Student: The target is an XRE family transcriptional regulator from Streptomyces.

Target sequence: MTNHTEFAAWVEKTAVKAGFDVDIPRSGAIGVLGAEIGTTYSTVVRVLAGERVPAYRFWPAWSEALKVPMESFRLEARKALLGEGRS

Starting nanobody sequence: QVQLQESGGGLVQPGGSLRLSCAASGSFIRIIKGGWYRQTPGNQRELVATITSSGRTKYADSLKGRFTISRENAENTVYLQMNSLKPEDTAIYYCKYDIFDRSAREYDYWGQGTQVTVSS

Predicted structure:
Amino acid sequence: MTNHTEFAAWVEKTAVKAGFDVDIPRSGAIGVLGAEIGTTYSTVVRVLAGERVPAYRFWPAWSEALKVPMESFRLEARKALLGEGRS
Amino acid sequence: QVQLQESGGGLVQPGGSLRLSCAASGSFIRIIKGGWYRQTPGNQRELVATITSSGRTKYADSLKGRFTISRENAENTVYLQMNSLKPEDTAIYYCKYDIFDRSAREYDYWGQGTQVTVSS
């Protein structure tokens, strides 16, 4: 349920590096990030909380907003969906 | 509803150390930022230290090097290690958390405070 903590931490760090201060209360960065992606404020919050992995159709928008290659985003999202420790 | 439980305060001699803890419990989805503030009678609360969910820290300039804020991975607990304590560090220490509740709304919560007294 709330077990995507490693993915969430990666998203948060990557967002901060991309210029979205999503770890600063009341900065407005979550809303700005959501607008860049085309998703809701609540969805961004829940992704950052580890409660959700974005739906596959949004992965290009997330990778673009986070300024990472699609392959990097795909790797992290797949790890979260398949669980850590996949052999 | 979120509850903050502070612990670790008390009486200590100058030069001593204390470690404050603040545990958050209740209904929320995410802590954004945790921190410690302190207050003496007749004064406003002043910043001591904060740490964000990404690990970014901030300290009051006068306290740098003596106090360290930290958090445990995957825990809802923030710590303040206070070393080389001085009488002027005597105050009520409050923890504060900024959180997202179950409806993804931002709230801040304060603890009830813990007394730190540095006296010989």

All the structures and binding outcomes here are computed predictions, not measurements.

With residues numbered sequentially along each chain, what does mutating serine 53 to aspartate in the binder's CDR2 do?

Tutor: Predicted binding is much weaker. Ser53 hydrogen-bonds to the target's Glu12, and aspartate would put a negative charge beside that carboxylate. Repulsion is the likely cause, though the variant has no reliable bound structure to confirm it. The starting design remains the baseline, which changes only when a variant improves on it.

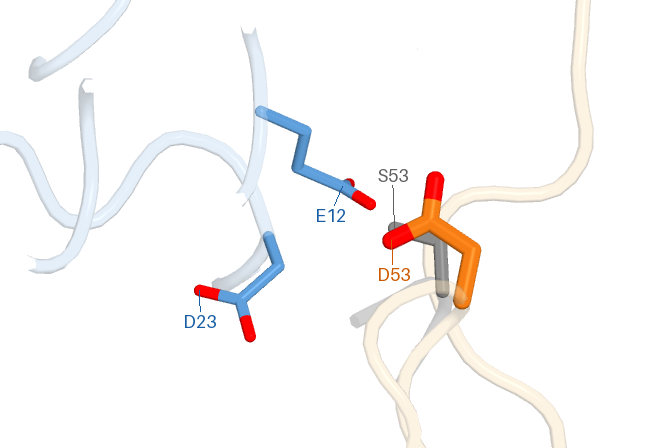
Serine 53 to aspartate, overlaid on the baseline pose near target Glu12 and Asp23, with the old side chain gray, the new one orange and target residues blue. Dashes in these pictures mark polar contacts in a single prediction; only those that persist from model to model count as bonds in the text.

Student: What about isoleucine 29 to histidine, in CDR1?

Tutor: The calculation strongly disfavors it. Ile29 rests against the target's Val45 and Glu51, whereas the histidine variant cannot be placed with confidence. A flat, polar ring is probably a poor substitute for a branched hydrocarbon beside Val45.

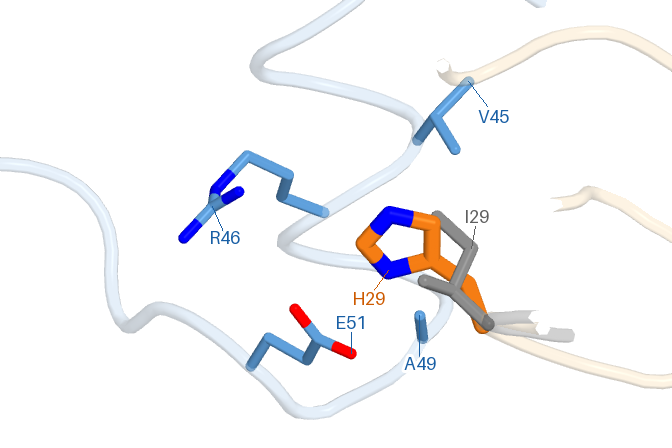
Isoleucine 29 to histidine, with target Val45, Arg46, Ala49 and Glu51.

Student: And isoleucine 29 to valine?

Tutor: This is predicted to impair binding. One carbon shorter, valine only grazes the target's Val45, Ala49 and Glu51, although the binder's Ala104 gains contact with target Tyr41. Position 29 seems to need reach as well as hydrophobicity, so isoleucine stays.

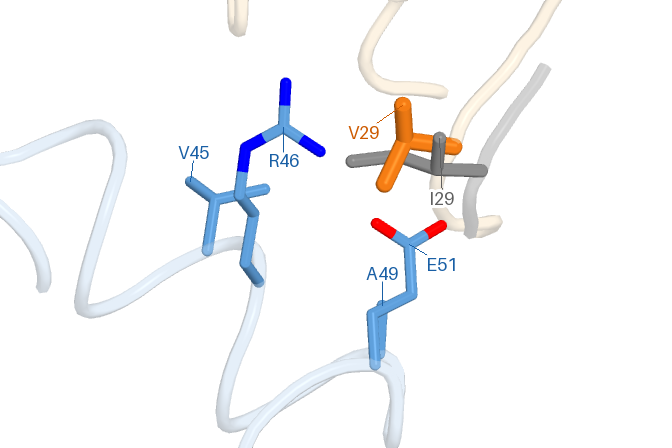
Isoleucine 29 to valine, with target Val45, Arg46, Ala49 and Glu51.

Student: In CDR3, how does glutamate 106 to aspartate fare?

Tutor: Predicted binding is far weaker. Glu106 lies against the target's Arg26 and hydrogen-bonds to its backbone; with aspartate, no dependable complex emerges. Since the charge is unchanged, the likely problem is that the shorter side chain cannot reach that backbone.

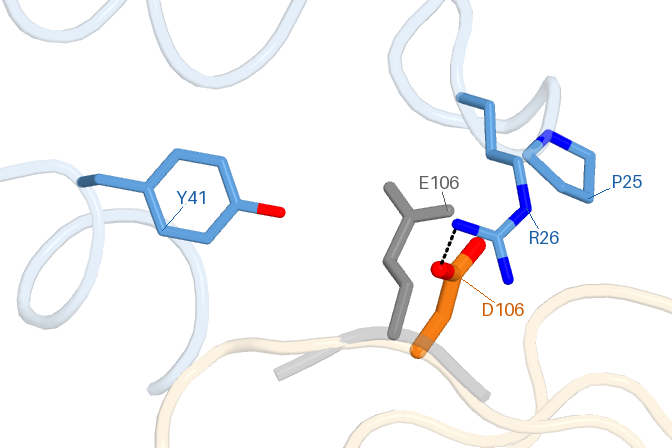
Glutamate 106 to aspartate, with target Pro25, Arg26 and Tyr41.

Student: What happens with arginine 30 to asparagine, in CDR1?

Tutor: Predicted binding is about the same, so the baseline keeps arginine. Arg30 forms a salt bridge with target Glu12, hydrogen-bonds to the backbone of Leu48, and leans on Leu48 and Ala49. Asparagine retains only the Ala49 contact, and the binder's Ile29 loses touch with target Glu51. Arginine's polar interactions may bring little net gain, perhaps because they must displace water.

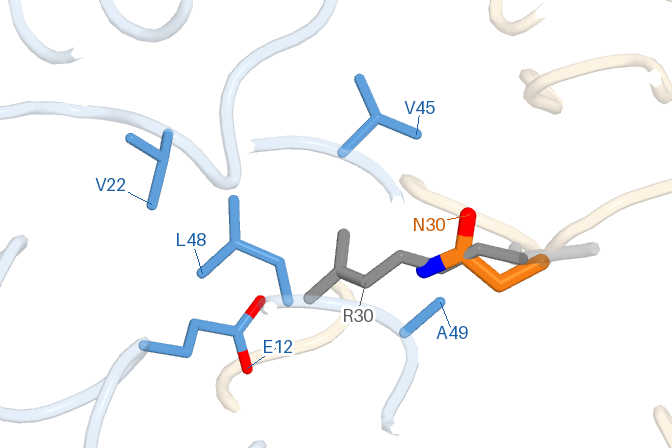
Arginine 30 to asparagine, with target Glu12, Leu48 and Ala49.

Student: And alanine 104 to valine, in CDR3?

Tutor: The calculation favors this variant, and it becomes the baseline. Alanine touches Ser42 and Val45 on a target helix; valine keeps both and adds Tyr41. Its extra methyl groups plausibly fill space against the helix and bury more nonpolar surface. Elsewhere, the binder's Arg30 gains a hydrogen bond to the backbone of target Val22.

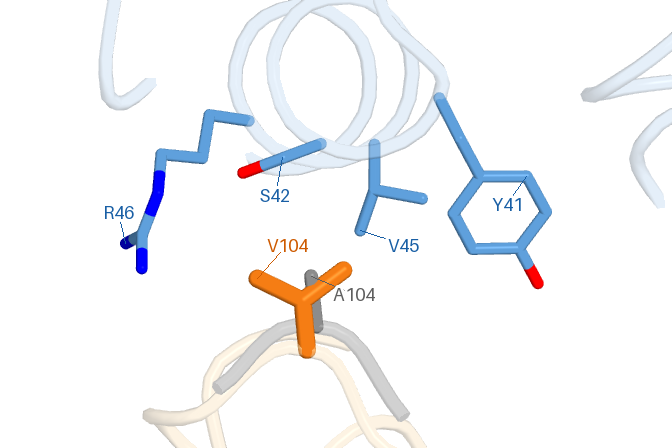
Alanine 104 to valine, with target Tyr41, Ser42, Val45 and Arg46.

Student: What does serine 54 to threonine do in CDR2?

Tutor: It leaves predicted binding essentially unchanged, and serine stays. Both residues sit against the target's Glu12 and Asp23 and hydrogen-bond to Asp23. Threonine also reaches target Lys13, to no evident benefit. Keeping a small side chain with a hydroxyl may be what matters.

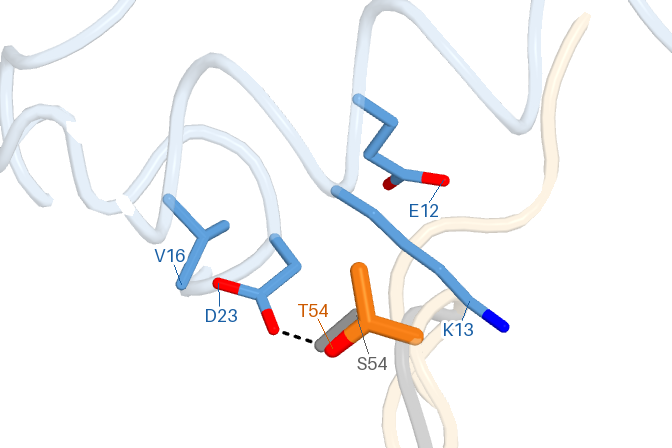
Serine 54 to threonine, with target Glu12, Lys13, Val16 and Asp23.

Student: In the same loop, what about arginine 56 to serine?

Tutor: Predicted binding is weaker. Arg56 forms salt bridges with Asp21 and Asp23 in a target loop and lies against its Ile24. Serine merely brushes Asp23, presumably lacking both the length and the positive charge to engage this acidic patch.

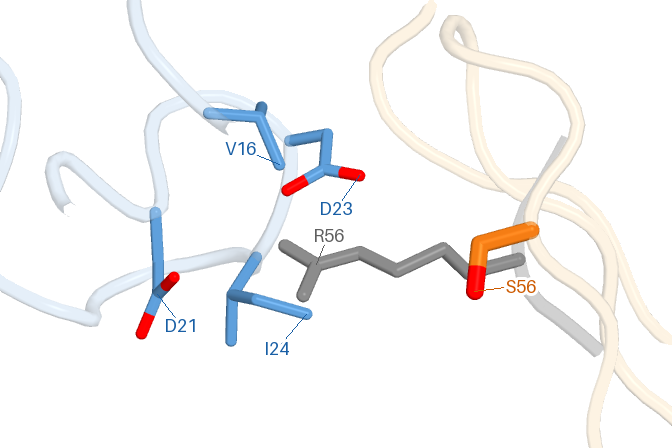
Arginine 56 to serine, with target Asp21, Asp23 and Ile24.

Student: Back in CDR1, how does arginine 30 to tryptophan fare?

Tutor: It is predicted to improve binding, so Trp30 joins Val104 in the baseline. Tryptophan gives up the salt bridge to target Glu12 and the hydrogen bond to Val22, keeps contact with Leu48 and Ala49, and reaches the target's own Ile30. A broad aromatic ring probably suits this hydrophobic patch better than a charged group. Meanwhile, the binder's Ser54 regains a backbone hydrogen bond to Glu12, and its Arg56 loses contact with target Ile24.

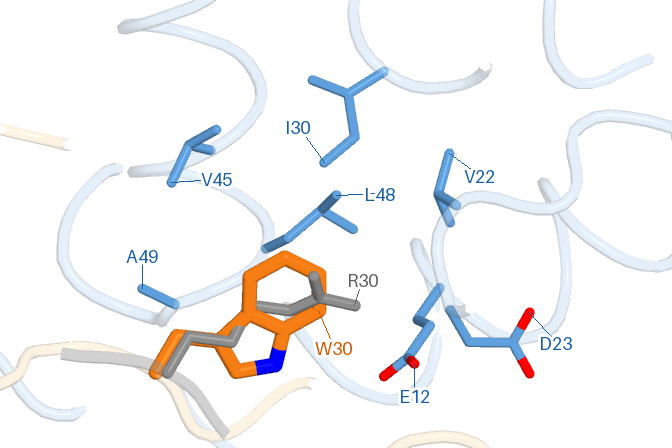
Arginine 30 to tryptophan, with target Glu12, Val22, Ile30, Leu48 and Ala49.

Student: What about isoleucine 99 to valine, in CDR3?

Tutor: The calculation shows no real preference, and isoleucine is kept. Neither side chain makes a lasting contact with the target, which may be why removing a carbon matters so little here.

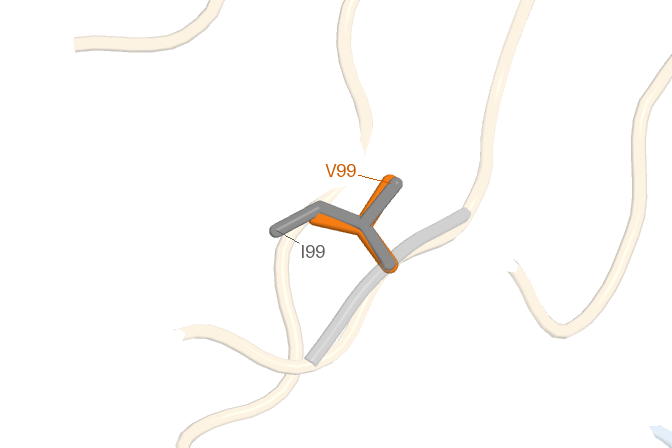
Isoleucine 99 to valine, with no target residue near enough to be drawn.

Student: And valine 104 to methionine?

Tutor: That mutation is strongly disfavored by the calculation. In this baseline, Val104 nestles against target Tyr41, Ser42, Val45 and Arg46. Methionine keeps only Val45 and Arg46, and the binder's Arg102 loses its backbone hydrogen bond to Arg46. The long, flexible side chain seems to fit the helix poorly and may disturb the neighboring part of CDR3.

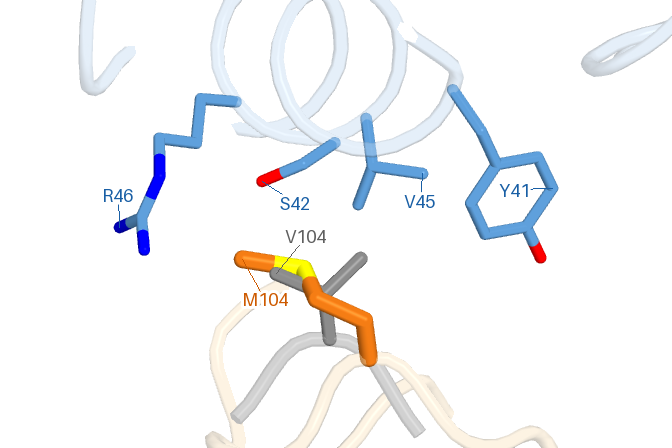
Valine 104 to methionine, with target Tyr41, Ser42, Val45 and Arg46.

Student: How does arginine 56 to lysine compare with the baseline?

Tutor: Its predicted binding is weaker. Lysine preserves the salt bridge to target Asp23 but loses the one to Asp21. Positive charge alone appears insufficient: arginine's broad guanidinium group can span neighboring carboxylates more readily than lysine's amino group.

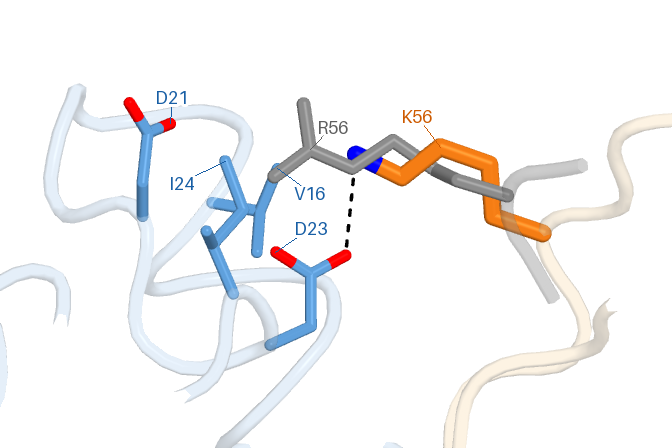
Arginine 56 to lysine, with target Asp21, Asp23 and Ile24.

Student: What does tyrosine 107 to valine do in CDR3?

Tutor: Predicted binding hardly moves, so tyrosine remains. Either residue only skims the target's Arg26, suggesting a position at the edge of the interface. The binder's Arg56 recovers its contact with target Ile24, without an apparent advantage.

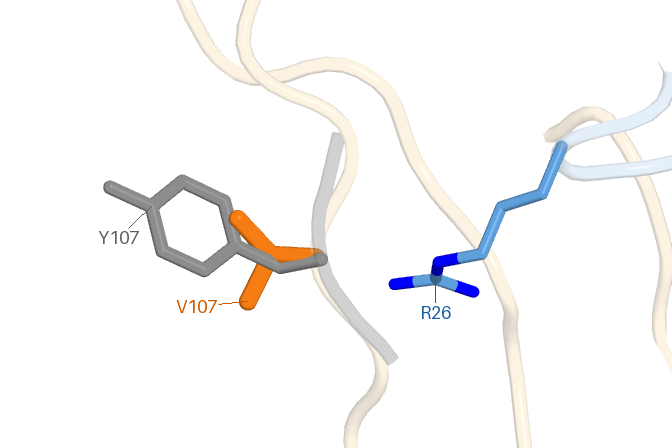
Tyrosine 107 to valine, with target Arg26.

Student: And next to it, aspartate 108 to glutamine?

Tutor: The calculation treats this as roughly neutral, and it is not carried forward. Both side chains have only glancing contact with target Arg26, so the negative charge probably contributes little. The binder's Glu106 loses its hydrogen bond to the Arg26 backbone, while its Arg56 gains contact with target Ile24. Whether those shifts offset each other is unclear.

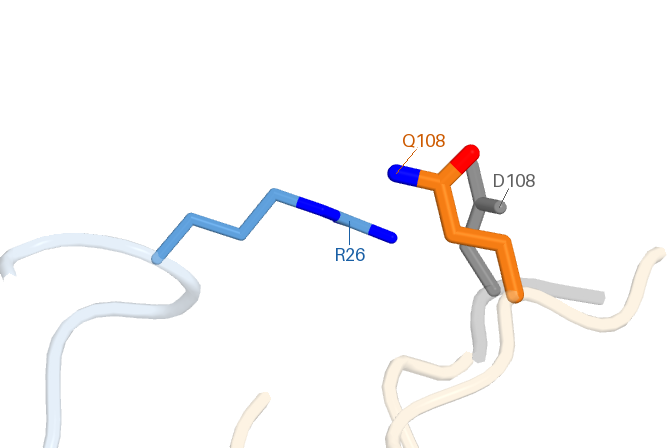
Aspartate 108 to glutamine, with target Arg26.

Student: What happens with serine 54 to tyrosine?

Tutor: It is predicted to impair binding severely. Tyrosine still touches target Glu12 and Asp23, hydrogen-bonds to Asp23, and adds contacts with Lys13 and Val16. However, the backbone hydrogen bond to Glu12 disappears, as does the bond from the binder's Thr52 to Asp23. The bulky ring probably disrupts the close polar fit of CDR2, and touching more residues does not compensate.

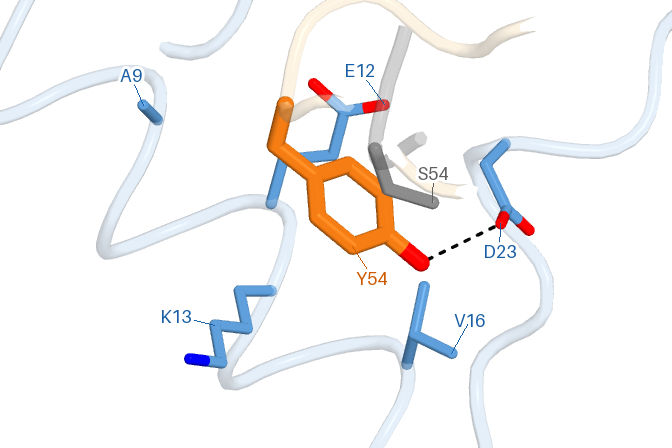
Serine 54 to tyrosine, with target Glu12, Lys13, Val16 and Asp23.

Student: How about aspartate 98 to arginine, in CDR3?

Tutor: Predicted binding is much weaker. Asp98 sits against target Pro25, and in the starting design it also forms a salt bridge with Arg26. The variant yields no trustworthy bound arrangement, but a larger, positive side chain could both crowd Pro25 and repel Arg26.

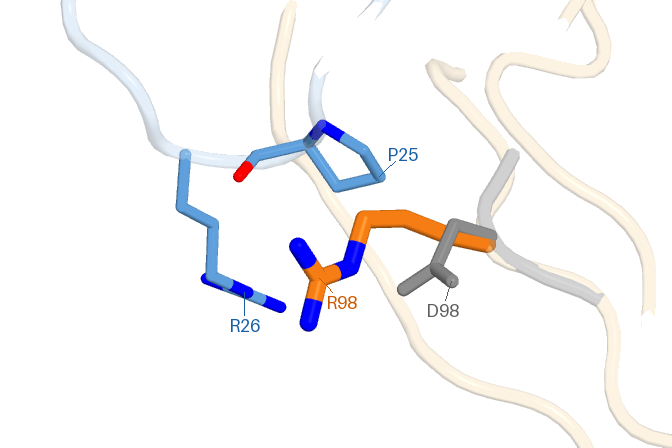
Aspartate 98 to arginine, overlaid on the baseline pose, with target Pro25 and Arg26.

Student: What does valine 104 to isoleucine do?

Tutor: The calculation disfavors it. Isoleucine touches the same target residues as valine, namely Tyr41, Ser42, Val45 and Arg46, so the contacts do not explain the result. Taken with alanine and methionine, it suggests a space that valine already fills.

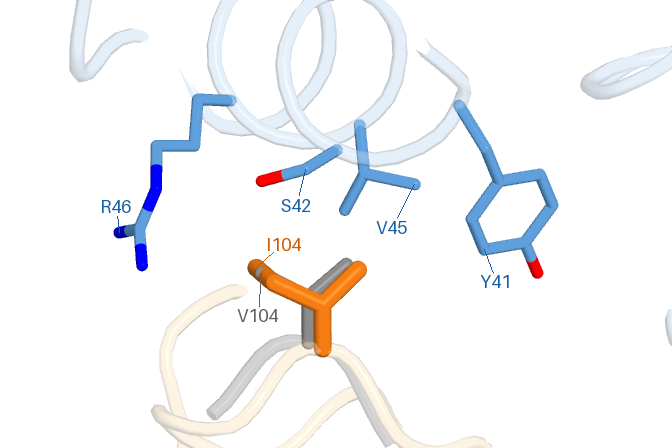
Valine 104 to isoleucine, with target Tyr41, Ser42, Val45 and Arg46.

Student: And arginine 56 to tyrosine?

Tutor: This mutation is predicted to impair binding. The salt bridges to target Asp21 and Asp23 give way to a faint contact with Asp23. The binder's Ser54 also stops resting against Asp23, and its Val104 loses target Arg46. An uncharged ring apparently cannot replace arginine at this acidic loop, despite its size.

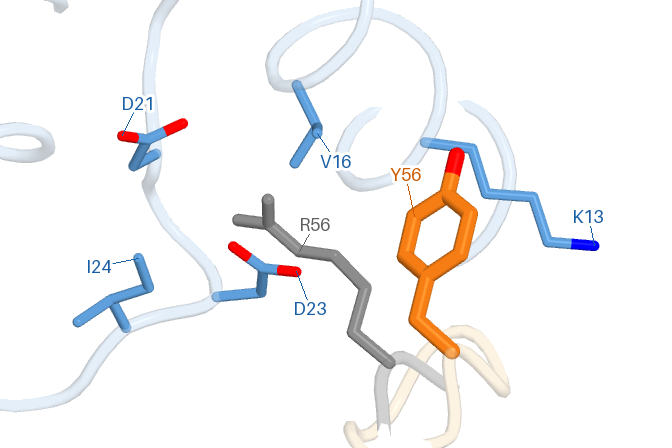
Arginine 56 to tyrosine, with target Asp21, Asp23 and Ile24.

Student: What about serine 54 to aspartate?

Tutor: It is heavily disfavored by the calculation. Ser54 hydrogen-bonds to target Asp23 and, through its backbone, to Glu12, while the variant's position on the target is uncertain. A carboxylate between those acidic residues would probably be repelled, much as at position 53.

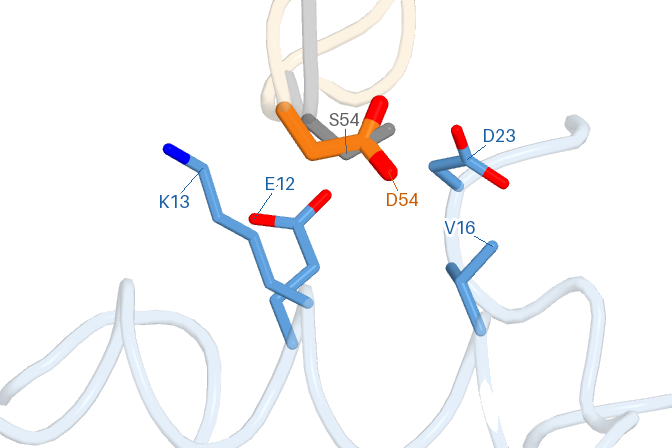
Serine 54 to aspartate, overlaid on the baseline pose, with target Glu12, Lys13, Val16 and Asp23.

Student: Which design comes out best overall?

Tutor: The one combining alanine 104 to valine with arginine 30 to tryptophan. Its predicted binding is much stronger than the starting nanobody's, and its interface is modelled with confidence.

Final sequence: QVQLQESGGGLVQPGGSLRLSCAASGSFIWIIKGGWYRQTPGNQRELVATITSSGRTKYADSLKGRFTISRENAENTVYLQMNSLKPEDTAIYYCKYDIFDRSVREYDYWGQGTQVTVSS

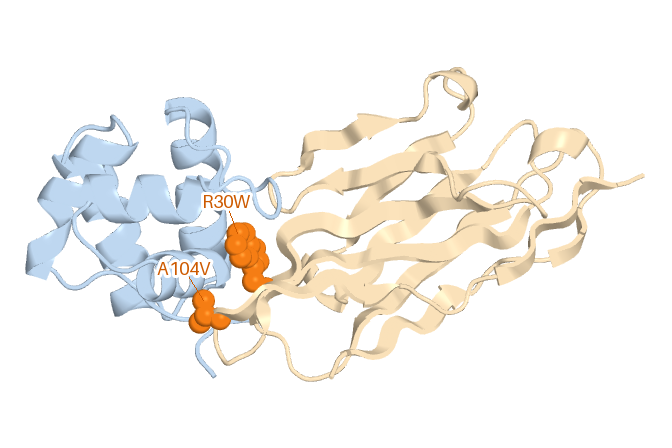
The whole final complex, with the target pale blue, the binder pale orange, and the mutated side chains Trp30 and Val104 as orange spheres.

Student: So what does this target want from a binder?

Tutor: The predictions favor well-fitted hydrophobic side chains against its helices. That means tryptophan at binder position 30, against target Ile30, Leu48 and Ala49, and isoleucine at 29 rather than valine or histidine. At 104, beside target Tyr41, Ser42, Val45 and Arg46, valine is preferred to both smaller alanine and larger isoleucine or methionine.

Opposite the target's acidic Glu12, Asp21 and Asp23, they favor small hydrogen-bond donors and a long, positive side chain: serine at 53, serine or threonine at 54, and arginine at 56. Near target Pro25 and Arg26, they favor keeping Asp98 and the full reach of Glu106. The binder's Ile32, Lys33, Thr52, Phe100 and Arg102 also make contact, but no variant tests them, while the mutations at 99, 107 and 108 make little difference.

The predictions argue against negative charge at 53 or 54, a bulky ring at 54, arginine at 98, shortening 29 or 106, and replacing Arg56, even with lysine.